Q: What is the target, and where is the site?

A: It is a PIN-domain nucleic acid-binding protein from Thermoprotei. The site is mostly helical, with some loop residues. All structures and binding effects here are computed, not measured.

Q: Here is the target: MRVVVDASVVVKWAVPEPYSQEARKLRNDHLLGRVKAVAPPCLWLEVASALREYVIRGVLPNDKALTAAELLYQTEVEIEEVDPRQVLATALKHGVTTYDAAYVYLAEKHNTLLYTADEKLLKHPKARHIKDY

And the starting nanobody: QVQLQESGGGLVQAGGSLRLSCAVSGSVSRIYDTDWYRQAPGKQRELVASLHFLGSKDYADSVKGRFTITRDNAKNTVYLQMNSLKPEDTAVYYCHALIQTSGPGGRIRFYWGQGTQVTVSS

Predicted structure:
Amino acid sequence: MRVVVDASVVVKWAVPEPYSQEARKLRNDHLLGRVKAVAPPCLWLEVASALREYVIRGVLPNDKALTAAELLYQTEVEIEEVDPRQVLATALKHGVTTYDAAYVYLAEKHNTLLYTADEKLLKHPKARHIKDY
Amino acid sequence: QVQLQESGGGLVQAGGSLRLSCAVSGSVSRIYDTDWYRQAPGKQRELVASLHFLGSKDYADSVKGRFTITRDNAKNTVYLQMNSLKPEDTAVYYCHALIQTSGPGGRIRFYWGQGTQVTVSS
Repeated sequence: MRVVVDASVVVKWAVPEPYSQEARKLRNDHLLGRVKAVAPPCLWLEVASALREYVIRGVLPNDKALTAAELLYQTEVEIEEVDPRQVLATALKHGVTTYDAAYVYLAEKHNTLLYTADEKLLKHPKARHIKDY
Repeated sequence: QVQLQESGGGLVQAGGSLRLSCAVSGSVSRIYDTDWYRQAPGKQRELVASLHFLGSKDYADSVKGRFTITRDNAKNTVYLQMNSLKPEDTAVYYCHALIQTSGPGGRIRFYWGQGTQVTVSS
């Protein structure tokens, strides 16, 4: 079964945050082949941006952020290219940014769920809060 | 190839203590998450303790305050200190870890140990 994940979920696989236990359950199911975590290509830059922010705020040392990024990359989340025209259509249909629409588009395309910790995405019928995993 | 080997199990009277060890050997680049599970006869294997990548720890409610998970990175060894043992703690205890293997194309995998028996007499 495919599930779509965004950076708010993936960062919790390495960095302890609220709902990290539920997020790590999804990570482990993915690593064991019970689900297939899928995301658009922007995932990894968004993850890197989140880790950089932790370093700037003094939450993580540089070396730990780099090691976390290596761990997260090695989970091999399935990166699926998206047609920017279809993403734009999805963004306009649902009233979301194009970056958010990339995740929503994949969830609709595969007829599956988007797991997120981002409250703004939860208005979409395919979105679920990671706390409910 | 990676191997996890538990040791330190045995028979102990209620109220006693044991320390389990899990030695990680083989082509190991990095150990990420480490866990202890246990399985009592006729029951499902249950998570007892976790030590996560950045050092946070989680424990099953039934063992909080009595069990402590630690890791010695220099020895690639994970420990479970079990204090104030109860007959209900009787089980086979399993080491479990998320490990990155050495070498080109090294990737992360879960590994299980073979288990060590802990028996707590009343």

With each chain numbered sequentially, how do they meet?

A: The binder's CDR1 lies by target R27, T67 and L71, CDR2 by A14 to P16, R24 and K64 to L71, and CDR3 by N28, L31, L32, Q74 and T75. Each change is made in the binder's best design so far, the parent.

Q: Evaluate the effect of I108R on affinity.

A: Predicted affinity decreases sharply. I108 rests against target L31, Q74 and T75, while the mutant cannot be placed reliably. A long, charged side chain probably suits this partly greasy patch poorly.

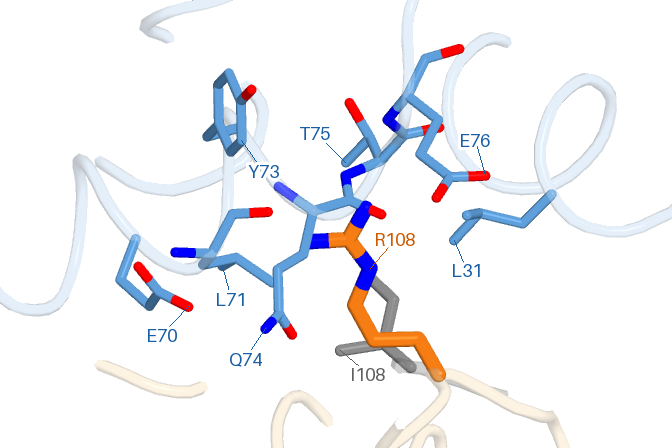
I108R overlaid on the parent's pose near target L31, Q74 and T75, with the old side chain gray, the new orange and target residues blue. Dashes in these pictures mark polar contacts in a single prediction; some don't hold up in repeat predictions, and the text doesn't count them.

Q: If I introduce L54I, does binding go down?

A: Yes, it is predicted to drop steeply. L54, in CDR2, nestles against target V15, P16 and K64. The mutant's placement is uncertain, so contacts offer no explanation, though isoleucine's branch near the backbone may fit badly.

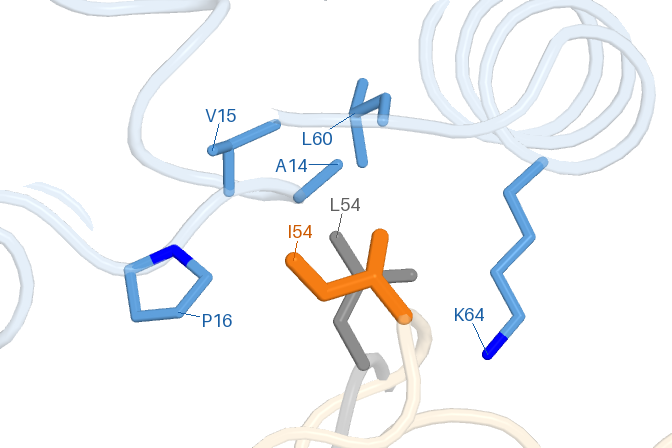
L54I with target V15, P16 and K64.

Q: Which direction does binding take with F53L?

A: Downward in the prediction. The ring at 53 spans target A14, T67, A68 and L71. Leucine keeps only L71, and the binder shifts, rearranging nearby contacts. It seems too small to cover this surface.

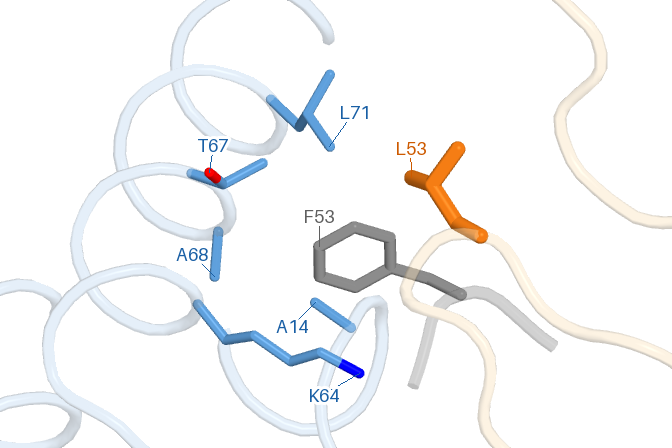
F53L with target A14, T67, A68 and L71.

Q: In short, what is the expected effect of Q100L?

A: It is expected to enhance binding, and becomes part of the parent. Q100, in CDR3, only grazes target E70 and Q74. Leucine settles against Q74, and binder R30 gains a salt bridge to E70. Closer nonpolar packing plausibly helps.

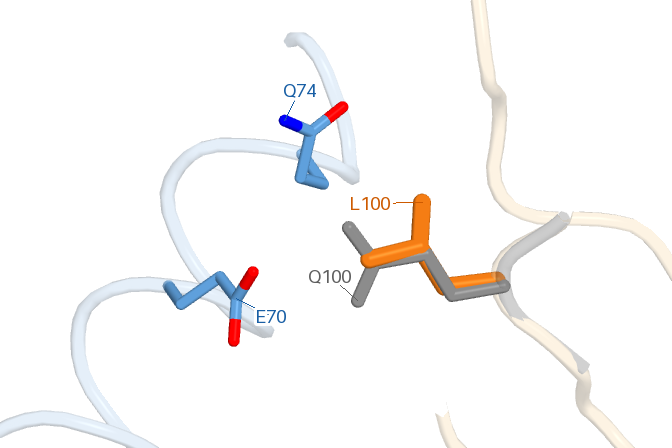
Q100L with target E70 and Q74.

Q: Suppose someone swaps in L98I. Is that an upgrade?

A: No, a large predicted downgrade. L98, in CDR3, presses against target L31, whereas isoleucine merely brushes R27, N28 and L31. Binder L54 also loses target P16. Leucine's shape apparently reaches the surface better.

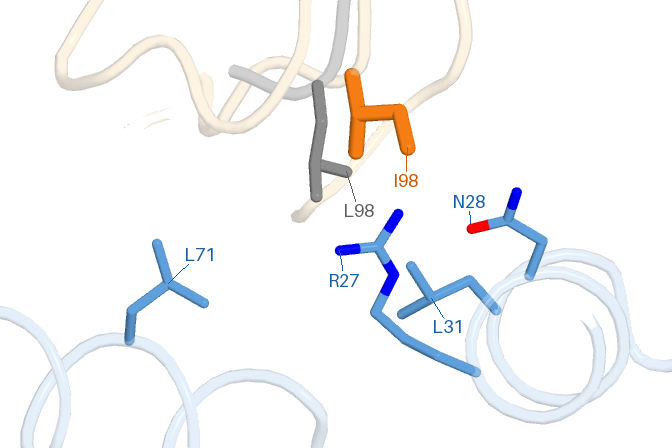
L98I with target R27, N28 and L31.

Q: Explain what Y32F does to binding.

A: It enhances predicted binding and is carried forward. In the parent, Y32 of CDR1 hydrogen-bonds to target E70 and touches L71. Phenylalanine gives up that bond but meets W13, A14 and R27 as well as L71, while binder L100 gains E70 and L71. This better burial seems to outweigh the losses, which include the R30 salt bridge and F53's contact with target A14.

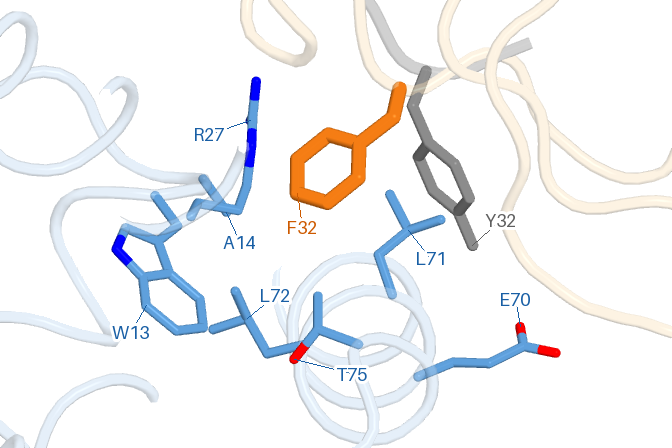
Y32F with target W13, A14, R27, E70 and L71.

Q: How does D33Q affect affinity?

A: It has no discernible effect on predicted affinity, so D33 stays. This CDR1 residue trades a salt bridge with target R27 for a hydrogen bond, suggesting that a neutral polar partner suffices.

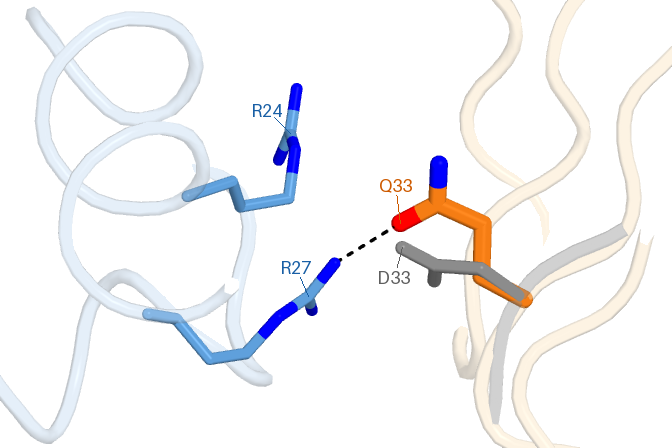
D33Q with target R24 and R27.

Q: Does binding go down with L100K?

A: Yes, the predicted drop is large. L100 now lies against target E70, L71 and Q74. Lysine retains only Q74 and forms no salt bridge with E70, while binder F32 loses target W13 and A14. Nonpolar packing appears more useful here than charge.

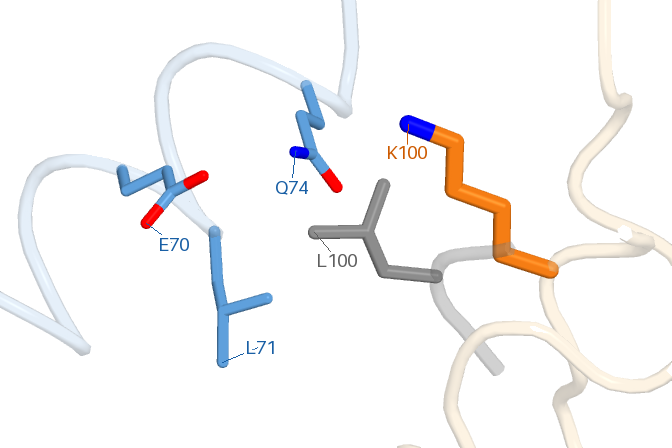
L100K with target E70, L71 and Q74.

Q: Which way does F110Y move binding?

A: Far downward, as modelled. F110, in CDR3, covers target N28, L31 and L32. Tyrosine adds a hydrogen bond to N28 but loses L32, and binder F32 loses target W13. The hydroxyl may be awkward beside these leucines.

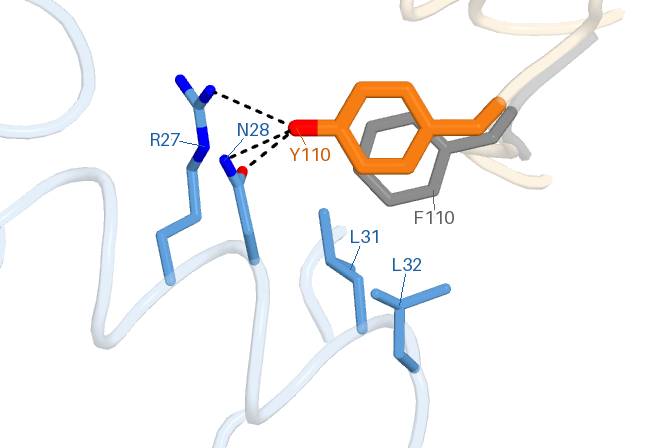
F110Y with target N28, L31 and L32.

Q: Briefly, what is expected of H52I?

A: It is expected to diminish binding. H52, in CDR2, both leans on target R24 and hydrogen-bonds to it. Isoleucine preserves only the packing, so the bond probably matters.

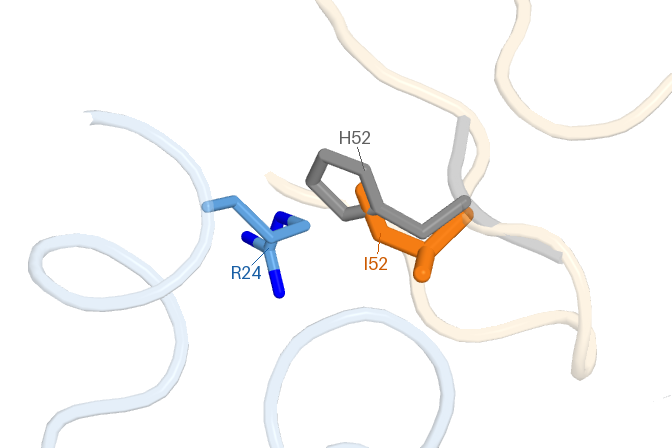
H52I with target R24.

Q: Would L98G be an upgrade?

A: No, a severe predicted downgrade. L98 touches target R27 and L31 in this parent, and the mutant has no dependable placement. Glycine removes that side chain and may also loosen the base of CDR3.

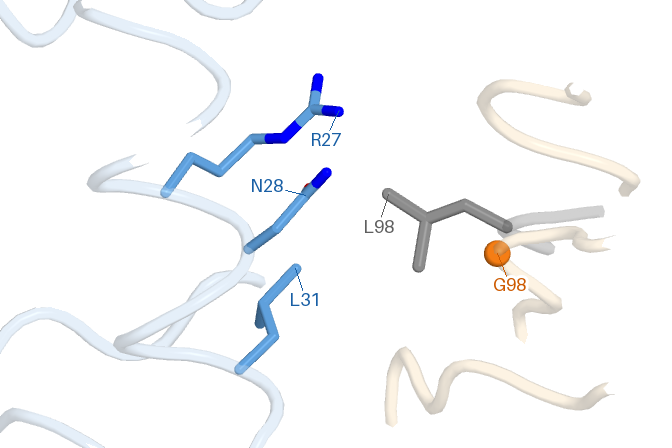
L98G with target R27, N28 and L31.

Q: What does I108L do to binding?

A: It enhances computed binding, and the mutant becomes the parent. Isoleucine here meets target L31, L71 and Q74, while leucine meets L31, Q74 and T75. That small exchange does not clearly explain the gain, though leucine may fit more comfortably.

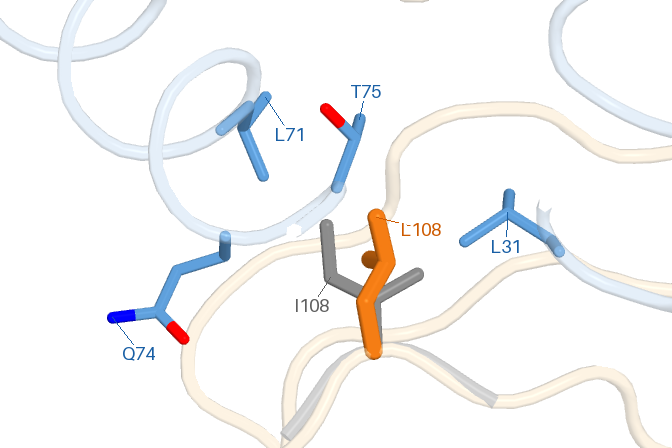
I108L with target L31, L71, Q74 and T75.

Q: Evaluate F110Y in this parent.

A: Predicted affinity decreases. Tyrosine keeps phenylalanine's contacts with target N28, L31 and L32 and adds a hydrogen bond to N28, but binder L108 loses target L31. In both parents, the hydroxyl seems to unsettle packing elsewhere.

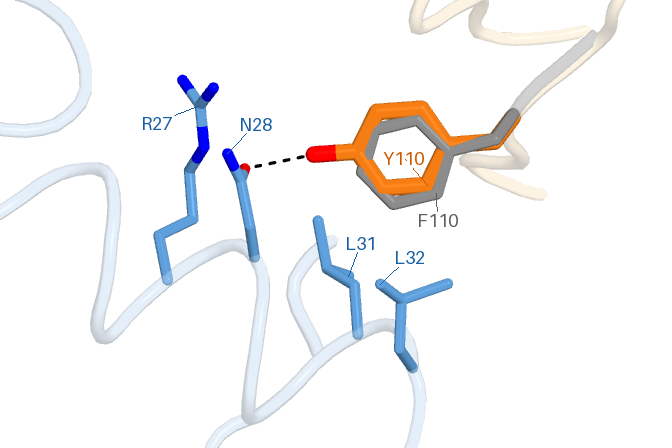
F110Y with target R27, N28, L31 and L32.

Q: If I introduce F110L, does binding go down?

A: Yes, it drops in the prediction. Leucine touches the same target residues, N28, L31 and L32, yet binder F32 loses target W13 and A14, and binder R30 loses L71. The larger ring may help seat the whole binder.

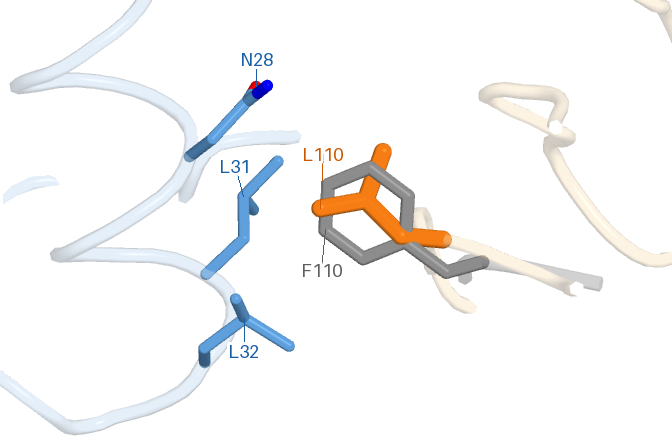
F110L with target N28, L31 and L32.

Q: Indicate the direction for L54Y.

A: Downward: predicted binding deteriorates. L54 now meets target V15, P16, L60 and K64. Tyrosine exchanges V15 for P61 and hydrogen-bonds to the V59 backbone, while binder D58 loses packing against target Q21. Together with L54I, this suggests a spot shaped for leucine.

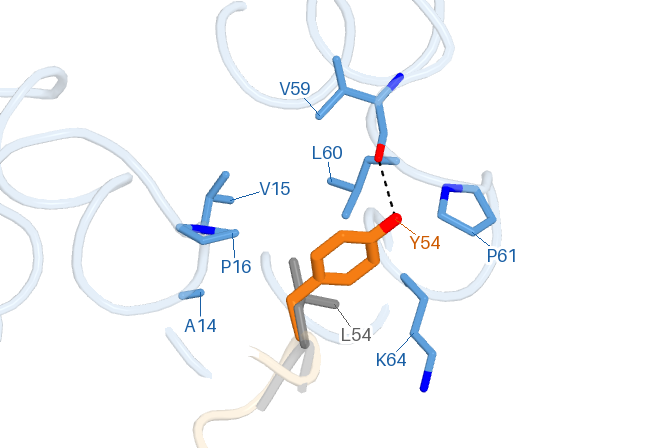
L54Y with target V15, P16, V59, L60, P61 and K64.

Q: What is the expected effect of H52R?

A: It is expected to diminish binding. Arginine still touches target R24, but forfeits histidine's hydrogen bond and brings positive charges together, which probably costs. Binder D58 also loses target Q21, and binder F32 loses R27.

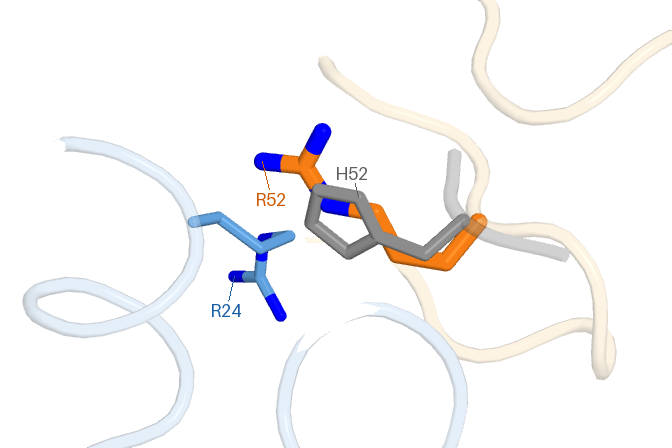
H52R with target R24.

Q: Suppose F53Y goes in. Is that an upgrade?

A: No, the prediction is more of a wash, so F53 stays. Tyrosine keeps the contacts with target T67, A68 and L71 and adds a hydrogen bond to the K64 backbone. The ring they share appears to be what counts.

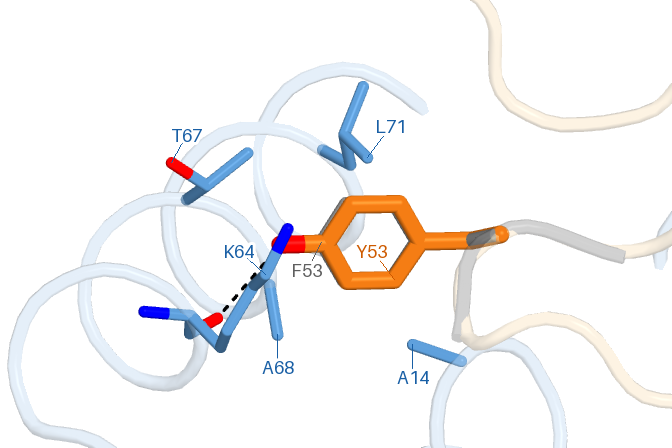
F53Y with target K64, T67, A68 and L71.

Q: Which design is best overall?

A: The one combining Q100L, Y32F and I108L. Its modelled interface is confident, and it is predicted to bind far better than the start.

Its sequence is: QVQLQESGGGLVQAGGSLRLSCAVSGSVSRIFDTDWYRQAPGKQRELVASLHFLGSKDYADSVKGRFTITRDNAKNTVYLQMNSLKPEDTAVYYCHALILTSGPGGRLRFYWGQGTQVTVSS

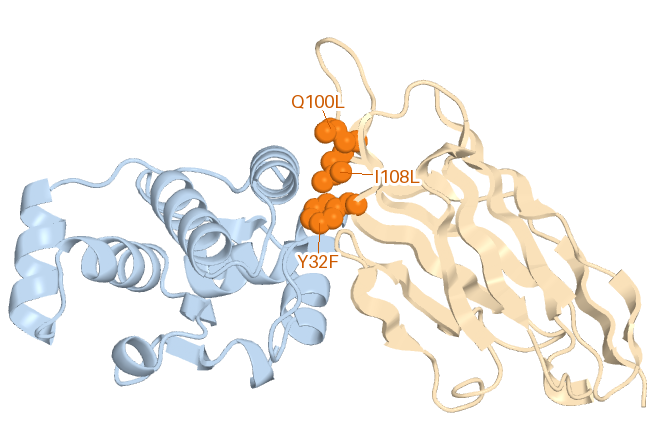
The final complex, with the target pale blue, the binder pale orange and the changed side chains Y32F, Q100L and I108L as orange spheres.

Q: What does this target want from a binder?

A: The predictions favor closely fitted nonpolar side chains around target L31 and L71. That means leucine at binder 98, 100 and 108, phenylalanine at 32 and 110, and either phenylalanine or tyrosine at 53. Leucine is also favored at 54, against the target's V15 and P16.

The target's arginines are best met by polar partners: histidine at binder 52 for R24, and aspartate or glutamine at 33 for R27. Binder D58 also forms a salt bridge with R24, though its importance is untested.

The predictions argue against positive charge at 52, 100 or 108, isoleucine at 52, 54 or 98, smaller side chains at 53, 98 or 110, and tyrosine at 32, 54 or 110, where an extra hydrogen bond does not appear to repay a poorer fit.